Client: The target is an actinomycete protein of the nuclear transport factor 2 family.

Its sequence, possibly a single domain: MIDIADIVDRYAEVWNEVDADRRQKAVGELWASDGHYANVTEEYRGHSRIHEAIHEAYEDFVEKGFAFTVHNHQVNHNSVRITWHMVPAGGGDVAAVGTEFIVLGPDGLIESDYQFMDVDPTR

My starting minibinder: GPTEAERERSKRKIRQMLATNPDLLDDPEAMADAIARMAELYGLPPIPTLSRLRARDGEDAAAEAAEAIAEIQRGRGDLESLVDRIYDYLMAQR

Folding the sequences together gives this model.
């Protein structure tokens, strides 16, 4: 039995992880070796490329005092829709809202991850 | 001046802003505000919103900046040429 709630928690944790080695390890544990992550400008395939994307998000946001939190998730067979918030880590108004659409393989590893920005932080 | 890597990162952030906010193309003040917020958020060289530029430098300066953005919005070409023009605007406000 695949524990999707645990996957969602570990997924959120990787985007907040400040240690690059732990981040790289978590990417390898979460994504299939040929899995992908896509944001609005780029698609990244494979663990090394996916870690590059997460590292950039760390530098852009977490290093600058933001955190990502799971607002909710919904499961549909082997897919998961996650609604996430980006918030100032010290408190304050939600700075961004996004949706992740994730498709899991039969082994519970992420095969596809599509990001949608519902509330952009530049607005 | 900025390195090639810094320029590429800045253009990637501009591209993201446009992809996420297509309504900005019709509103020079909204685009100026979005560019200013983007610059602050991503640690790019900061530029003022039009409102702050108006308060600091007066109505003529704000009108000139708004017209520069309107010219960018009216420009022809693909997404990459639009990204290039916005990048040039960002660097010119320094």

What is the site like?

Consultant: It combines an acidic helix bearing Glu56, Asp60 and Phe61, a loop with Val40 and Thr41, and the tail from Met117 to Arg123. The binder approaches mainly with its first and third helices. All structures and outcomes here come from computation, not experiment.

Client: Take the binder mutant with threonine 20 to leucine and tyrosine 42 to aspartate.

Consultant: Thr20 rests on the target's Met117 and Asp120; Tyr42 lies against its Asp60 and Phe61 and makes a backbone hydrogen bond with Lys64. The mutant badly underperforms the start in silico, with no reliable pose. Replacing the ring with a negative charge beside Asp60 may contribute.

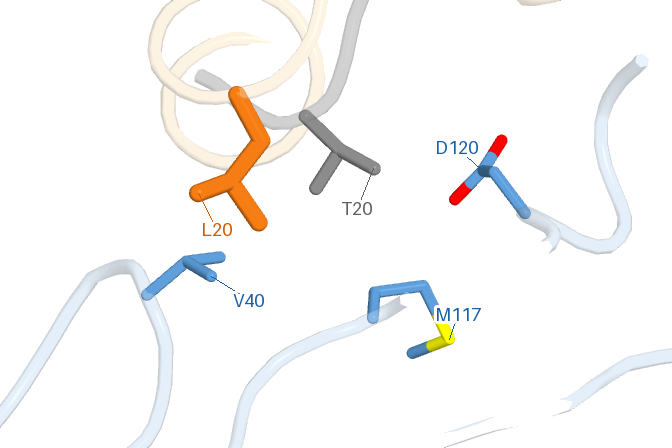
Threonine 20 to leucine overlaid on the starting pose near target Val40, Met117 and Asp120, with the old side chain gray, the new orange and the target blue. Throughout, dashed lines are the polar contacts of just the one model drawn; a bond that most other predictions lack is treated as absent in the text.

Client: What about glutamine 16 to arginine with threonine 20 to asparagine?

Consultant: Gln16 contacts target Val40, and Thr20 contacts Met117 and Asp120. This pair is predicted to bind far better and becomes the current lead. Arg16 grazes the target's Val40 loop and Glu56, Asn20 meets Val40 and Met117, and binder Arg9 gains a salt bridge to target Glu59. Extra positive charge may suit this acidic surface, though neither substitution is isolated.

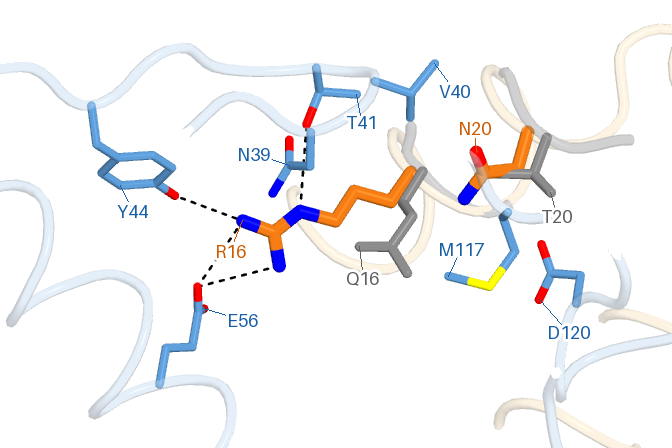
Glutamine 16 to arginine and threonine 20 to asparagine, near target Val40, Glu56 and Met117.

Client: And lysine 13 to alanine, arginine 15 to tryptophan and alanine 34 to leucine?

Consultant: Lys13 forms a salt bridge with target Asp60, Arg15 brushes Thr41, and Ala34, on the third helix, skims Thr122 and Arg123. The mutant is much less likely to bind, by the model, and its placement is uncertain. Lost charge or added bulk could be responsible.

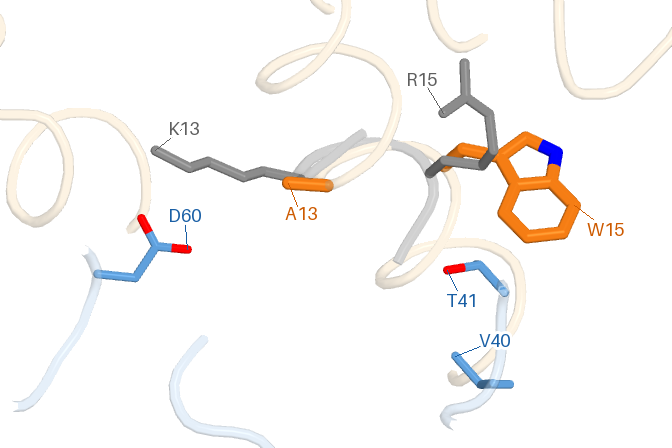
Lysine 13 to alanine and arginine 15 to tryptophan, overlaid on the lead's pose near target Thr41 and Asp60.

Client: Alanine 19 to leucine with alanine 34 to serine?

Consultant: Ala19 sits on target Val40, and Ala34 lightly meets the tail. Together the substitutions are predicted to stabilize the complex, so this is now the current lead. Leu19 covers Thr41 as well as Val40, while Ser34 hydrogen-bonds to Thr122's backbone. Either greater burial or the new bond could help.

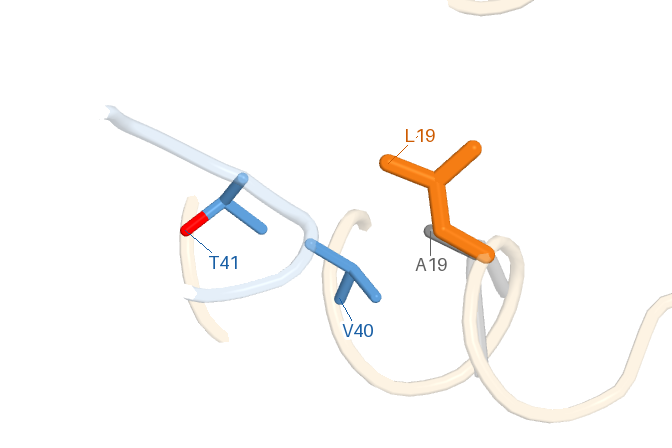
Alanine 19 to leucine, beside target Val40 and Thr41.

Client: How about asparagine 20 to leucine with tyrosine 42 to valine?

Consultant: Asn20 touches target Val40 and Met117; Tyr42 lies on Asp60 and Phe61. Predicted binding is far worse, and no convincing pose emerges. Valine may be too short to replace the ring.

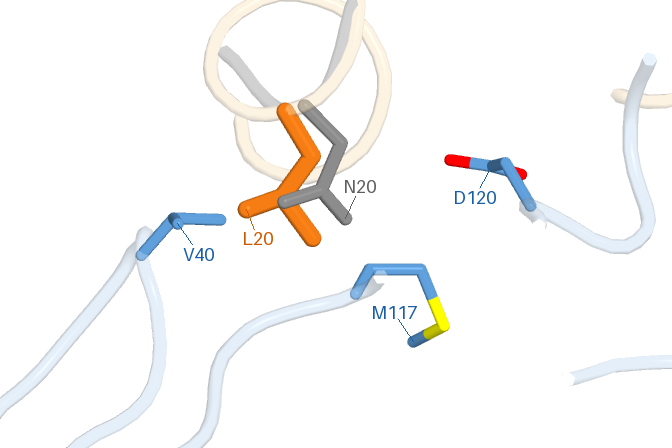
Asparagine 20 to leucine, overlaid on the lead's pose near target Val40, Met117 and Asp120.

Client: Leucine 19 to phenylalanine, leucine 24 to glutamate and aspartate 33 to isoleucine?

Consultant: Leu19 covers target Val40 and Thr41, Leu24 on the second helix leans on Arg123, and Asp33 has no lasting contact. The trio underperforms the current lead by a wide margin in silico, without a dependable pose. Phenylalanine might crowd the loop, but the causes cannot be separated.

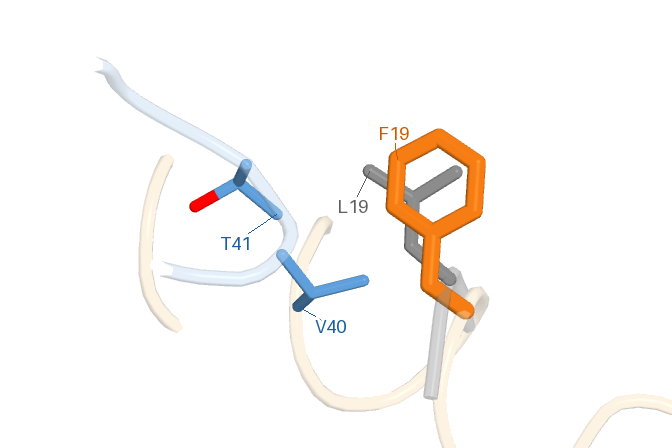
Leucine 19 to phenylalanine, beside target Val40 and Thr41.

Client: Arginine 12 to asparagine with leucine 24 to tryptophan?

Consultant: Arg12 touches target Thr41 and pairs with Glu56; Leu24 meets Arg123. These are predicted to destabilize the complex severely, leaving the pose unresolved. Short, neutral asparagine cannot keep that salt bridge, which probably matters.

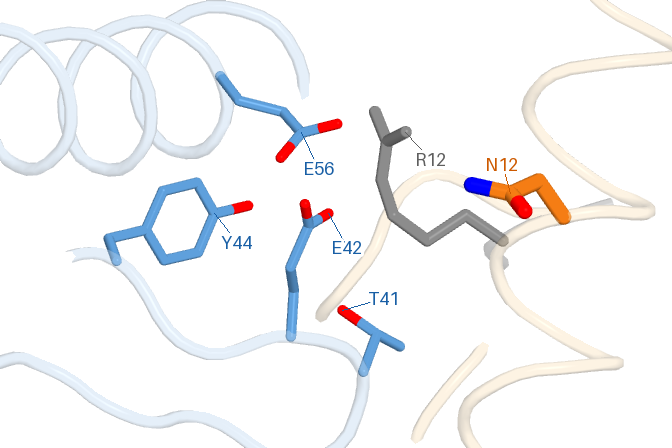
Arginine 12 to asparagine, near target Thr41 and Glu56.

Client: What of lysine 13 to arginine with arginine 16 to leucine?

Consultant: Lys13 pairs with target Asp60, while Arg16 now rests on Thr41 and hydrogen-bonds to Gln115. The model makes binding much less likely. Arg13 keeps the salt bridge and Leu16 still touches Thr41, but the Gln115 bond goes, as does binder Asn20's contact with Val40. That suggests position 16 needs its polar, charged tip.

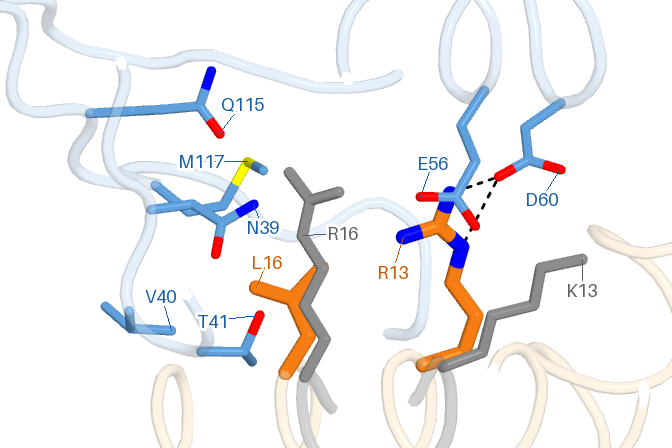
Arginine 16 to leucine and lysine 13 to arginine, near target Thr41, Asp60 and Gln115.

Client: Arginine 12 to asparagine with arginine 15 to leucine?

Consultant: Both arginines lie against target Thr41, and Arg12 also pairs with Glu56. The mutant is predicted to bind far worse and finds no settled position. Removing positive charge near the acidic helix is a plausible cause.

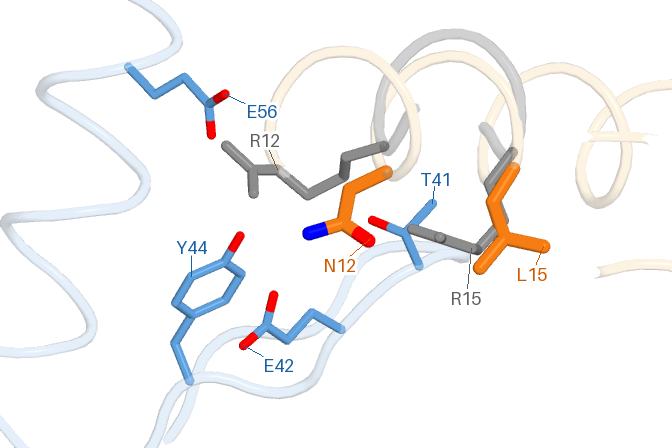
Arginine 12 to asparagine and arginine 15 to leucine, overlaid on the lead's pose near target Thr41 and Glu56.

Client: Aspartate 23 to serine with aspartate 33 to tryptophan?

Consultant: Asp23 forms a salt bridge with target Arg123; Asp33 makes no regular contact. In silico the mutant greatly underperforms, with no trustworthy pose. Losing acids near Arg123 or adding a bulky ring might explain it.

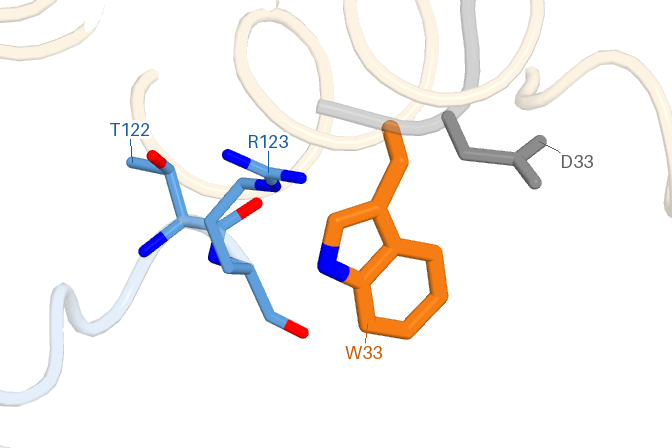
Aspartate 33 to tryptophan, overlaid on the lead's pose near target Thr122 and Arg123.

Client: Serine 10 to alanine, asparagine 21 to glutamine and isoleucine 35 to valine?

Consultant: Loop residue Asn21 hydrogen-bonds to target Asp120 and Arg123; the other two make no steady contact. This mutant is more likely to bind, by the model, and takes over as the current lead. Gln21 bonds to Asp120 and Thr122, binder Asn20 gains Asp120, and binder Arg37 bonds to Arg123's backbone. Binder Asp23 loses its salt bridge, and contact with the Val40 loop thins. The longer amide may fit the tail better, though the other substitutions could act indirectly.

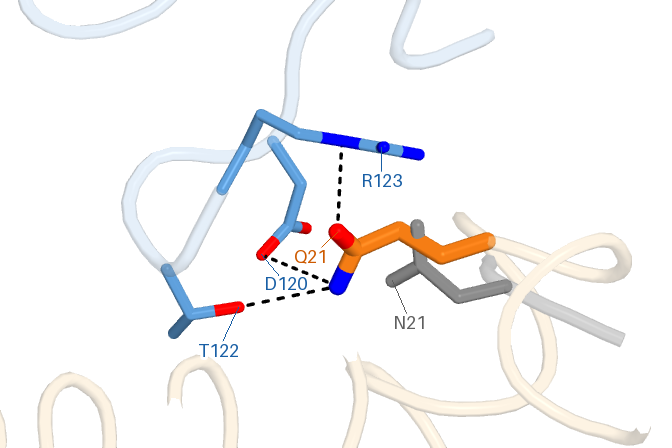
Asparagine 21 to glutamine, near target Asp120, Thr122 and Arg123.

Client: Asparagine 20 to leucine, serine 34 to alanine and tyrosine 42 to alanine?

Consultant: Asn20 hydrogen-bonds to target Asp120, Ser34 to Thr122's backbone, and Tyr42 lies on Asp60 and Phe61. A large destabilization is predicted, with no credible pose. Both bonding side chains and the ring are gone, so the cost may be shared.

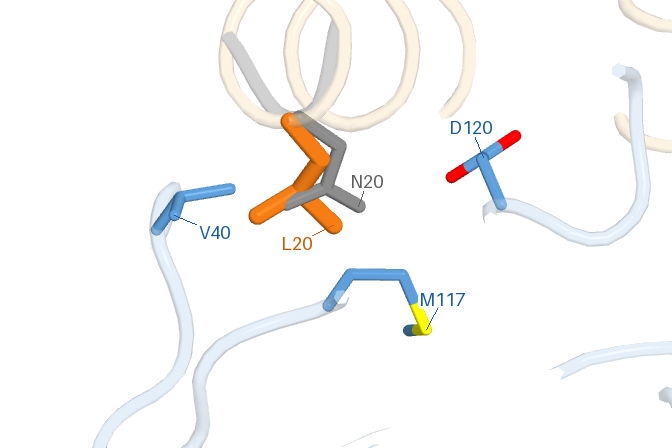
Asparagine 20 to leucine, overlaid on the lead's pose near target Met117 and Asp120.

Client: Arginine 12 to lysine with arginine 15 to phenylalanine?

Consultant: Arg12 pairs with target Glu56, and Arg15 touches Thr41. Binding is expected to be much worse, and the pose is uncertain. Lysine keeps the charge, so either arginine's shape matters at 12 or an aromatic ring is unwelcome at 15.

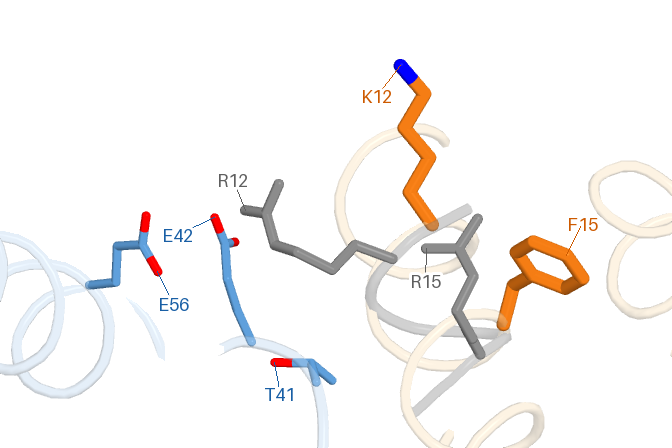
Arginine 12 to lysine and arginine 15 to phenylalanine, near target Thr41 and Glu56.

Client: Lysine 13 to aspartate, arginine 16 to serine and arginine 37 to methionine?

Consultant: Lys13 bridges target Glu56 and Asp60, Arg16 touches Thr41, and Arg37 lies along Thr122 and Arg123. The mutant heavily underperforms in silico and cannot be placed reliably. Asp13 would face like charges, so repulsion probably contributes.

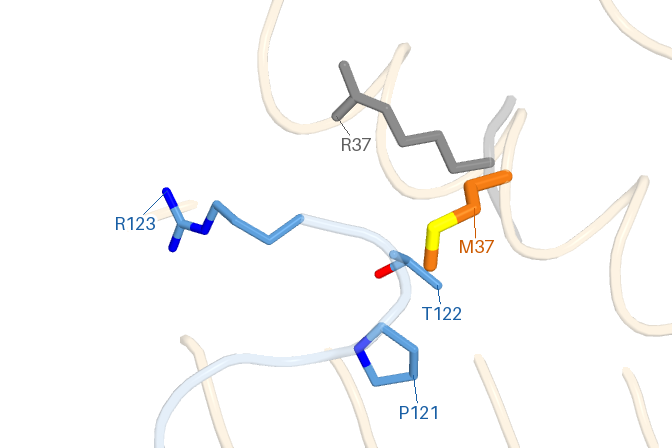
Arginine 37 to methionine, overlaid on the lead's pose near target Thr122 and Arg123.

Client: Asparagine 20 to leucine with glutamine 93 to arginine?

Consultant: Asn20 touches target Met117 and bonds to Asp120; Gln93, near the binder's end, has no stable contact. The mutant is predicted to bind worse. Leu20 settles on Val40 and Met117, and binder Arg16 pairs with Asp120, but Gln21's bond to Asp120 and Ser34's to Thr122 disappear. Asparagine seems to support that network. Since a pose survives here, replacing Tyr42 probably contributes to the larger losses in the other Leu20 mutants.

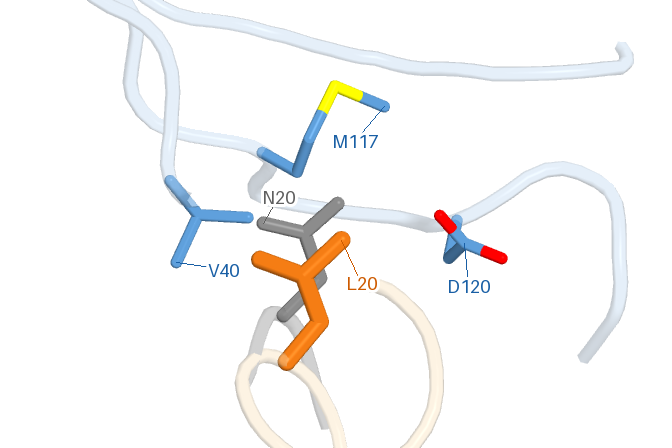
Asparagine 20 to leucine, near target Val40, Met117 and Asp120.

Client: Arginine 15 to phenylalanine with tyrosine 42 to tryptophan?

Consultant: Arg15 meets target Thr41, and Tyr42 meets Asp60 and Phe61. By the model, binding becomes far less likely, with no clear pose. Tryptophan may be too large, although Phe15 could equally be responsible.

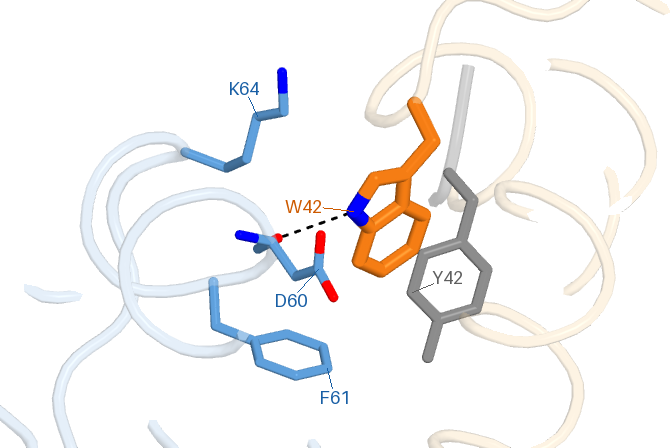
Tyrosine 42 to tryptophan, near target Asp60, Phe61 and Lys64.

Client: Leucine 19 to valine with arginine 37 to methionine?

Consultant: Leu19 rests on target Val40; Arg37 touches Thr122 and bonds to Arg123's backbone. The pair is predicted to destabilize the complex greatly. Val19 still reaches Val40, and Met37 keeps Thr122 but loses Arg123. Methionine cannot donate that hydrogen bond, and valine favors helices less than leucine; either may matter.

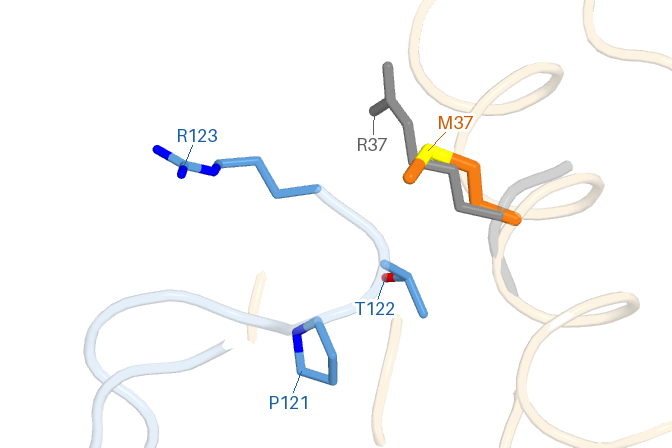
Arginine 37 to methionine, near target Pro121, Thr122 and Arg123.

Client: Glutamine 21 to glutamate with serine 34 to glutamate?

Consultant: Gln21 bonds to target Asp120 and Thr122, and Ser34 to Thr122's backbone. This mutant falls far below the current lead in silico, lacking a firm pose. Both hydrogen-bond donors become acids, and Asp120 probably repels Glu21.

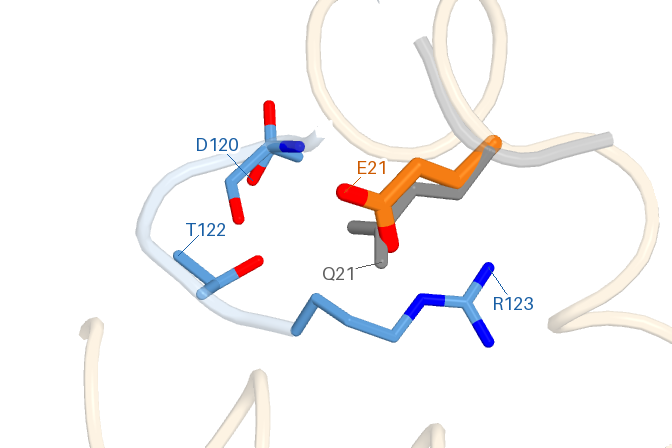
Glutamine 21 to glutamate, overlaid on the lead's pose near target Asp120, Thr122 and Arg123.

Client: Arginine 9 to glutamate with leucine 41 to methionine?

Consultant: Arg9 pairs with target Asp60, though close to Lys64's like charge; Leu41 nestles against Phe61 and Pro121. Much worse binding is predicted, with no secure pose. Charge reversal beside Asp60 is the likelier cause, but methionine is not tested alone.

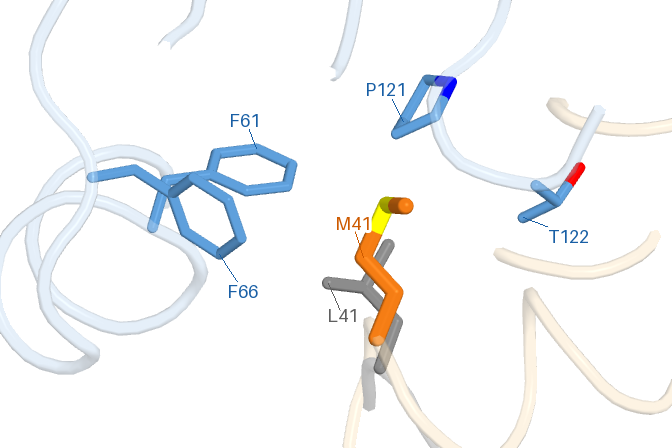
Leucine 41 to methionine, overlaid on the lead's pose near target Phe61, Phe66 and Pro121.

Client: Which design comes out best?

Consultant: The current lead, carrying Ala10, Arg16, Leu19, Asn20, Gln21, Ser34 and Val35. It has a confidently modelled interface and is predicted to bind far better than the start.

Its sequence: GPTEAERERAKRKIRRMLLNQPDLLDDPEAMADSVARMAELYGLPPIPTLSRLRARDGEDAAAEAAEAIAEIQRGRGDLESLVDRIYDYLMAQR

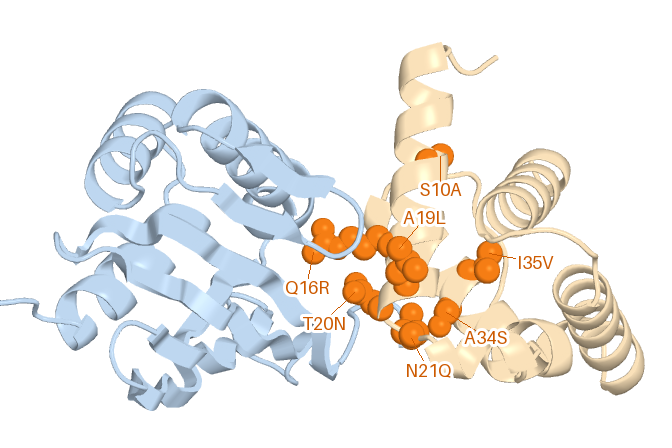
The final complex, with the target pale blue, the binder pale orange and side chains that differ from the start as orange spheres.

Client: So what does this target want from a binder?

Consultant: The predictions favor positive binder residues, Arg9, Arg12 and Lys13, facing target Glu56 and Asp60, with Arg15 and Arg16 against Thr41. They favor hydrophobic packing from binder Leu19 on target Val40, Leu41 on Phe61 and Pro121, Tyr42 on Phe61, and Met38 on Thr122. Along the target's tail, from Asp120 to Arg123, they favor hydrogen-bonding side chains: the binder's Asn20, Gln21, Ser34 and Arg37.

They disfavor acids facing the target's acids, hydrophobic replacements at binder positions 15, 16, 20 and 37, added aromatic bulk, and replacing Tyr42. Because every mutant combines substitutions, these preferences for single positions remain inferences.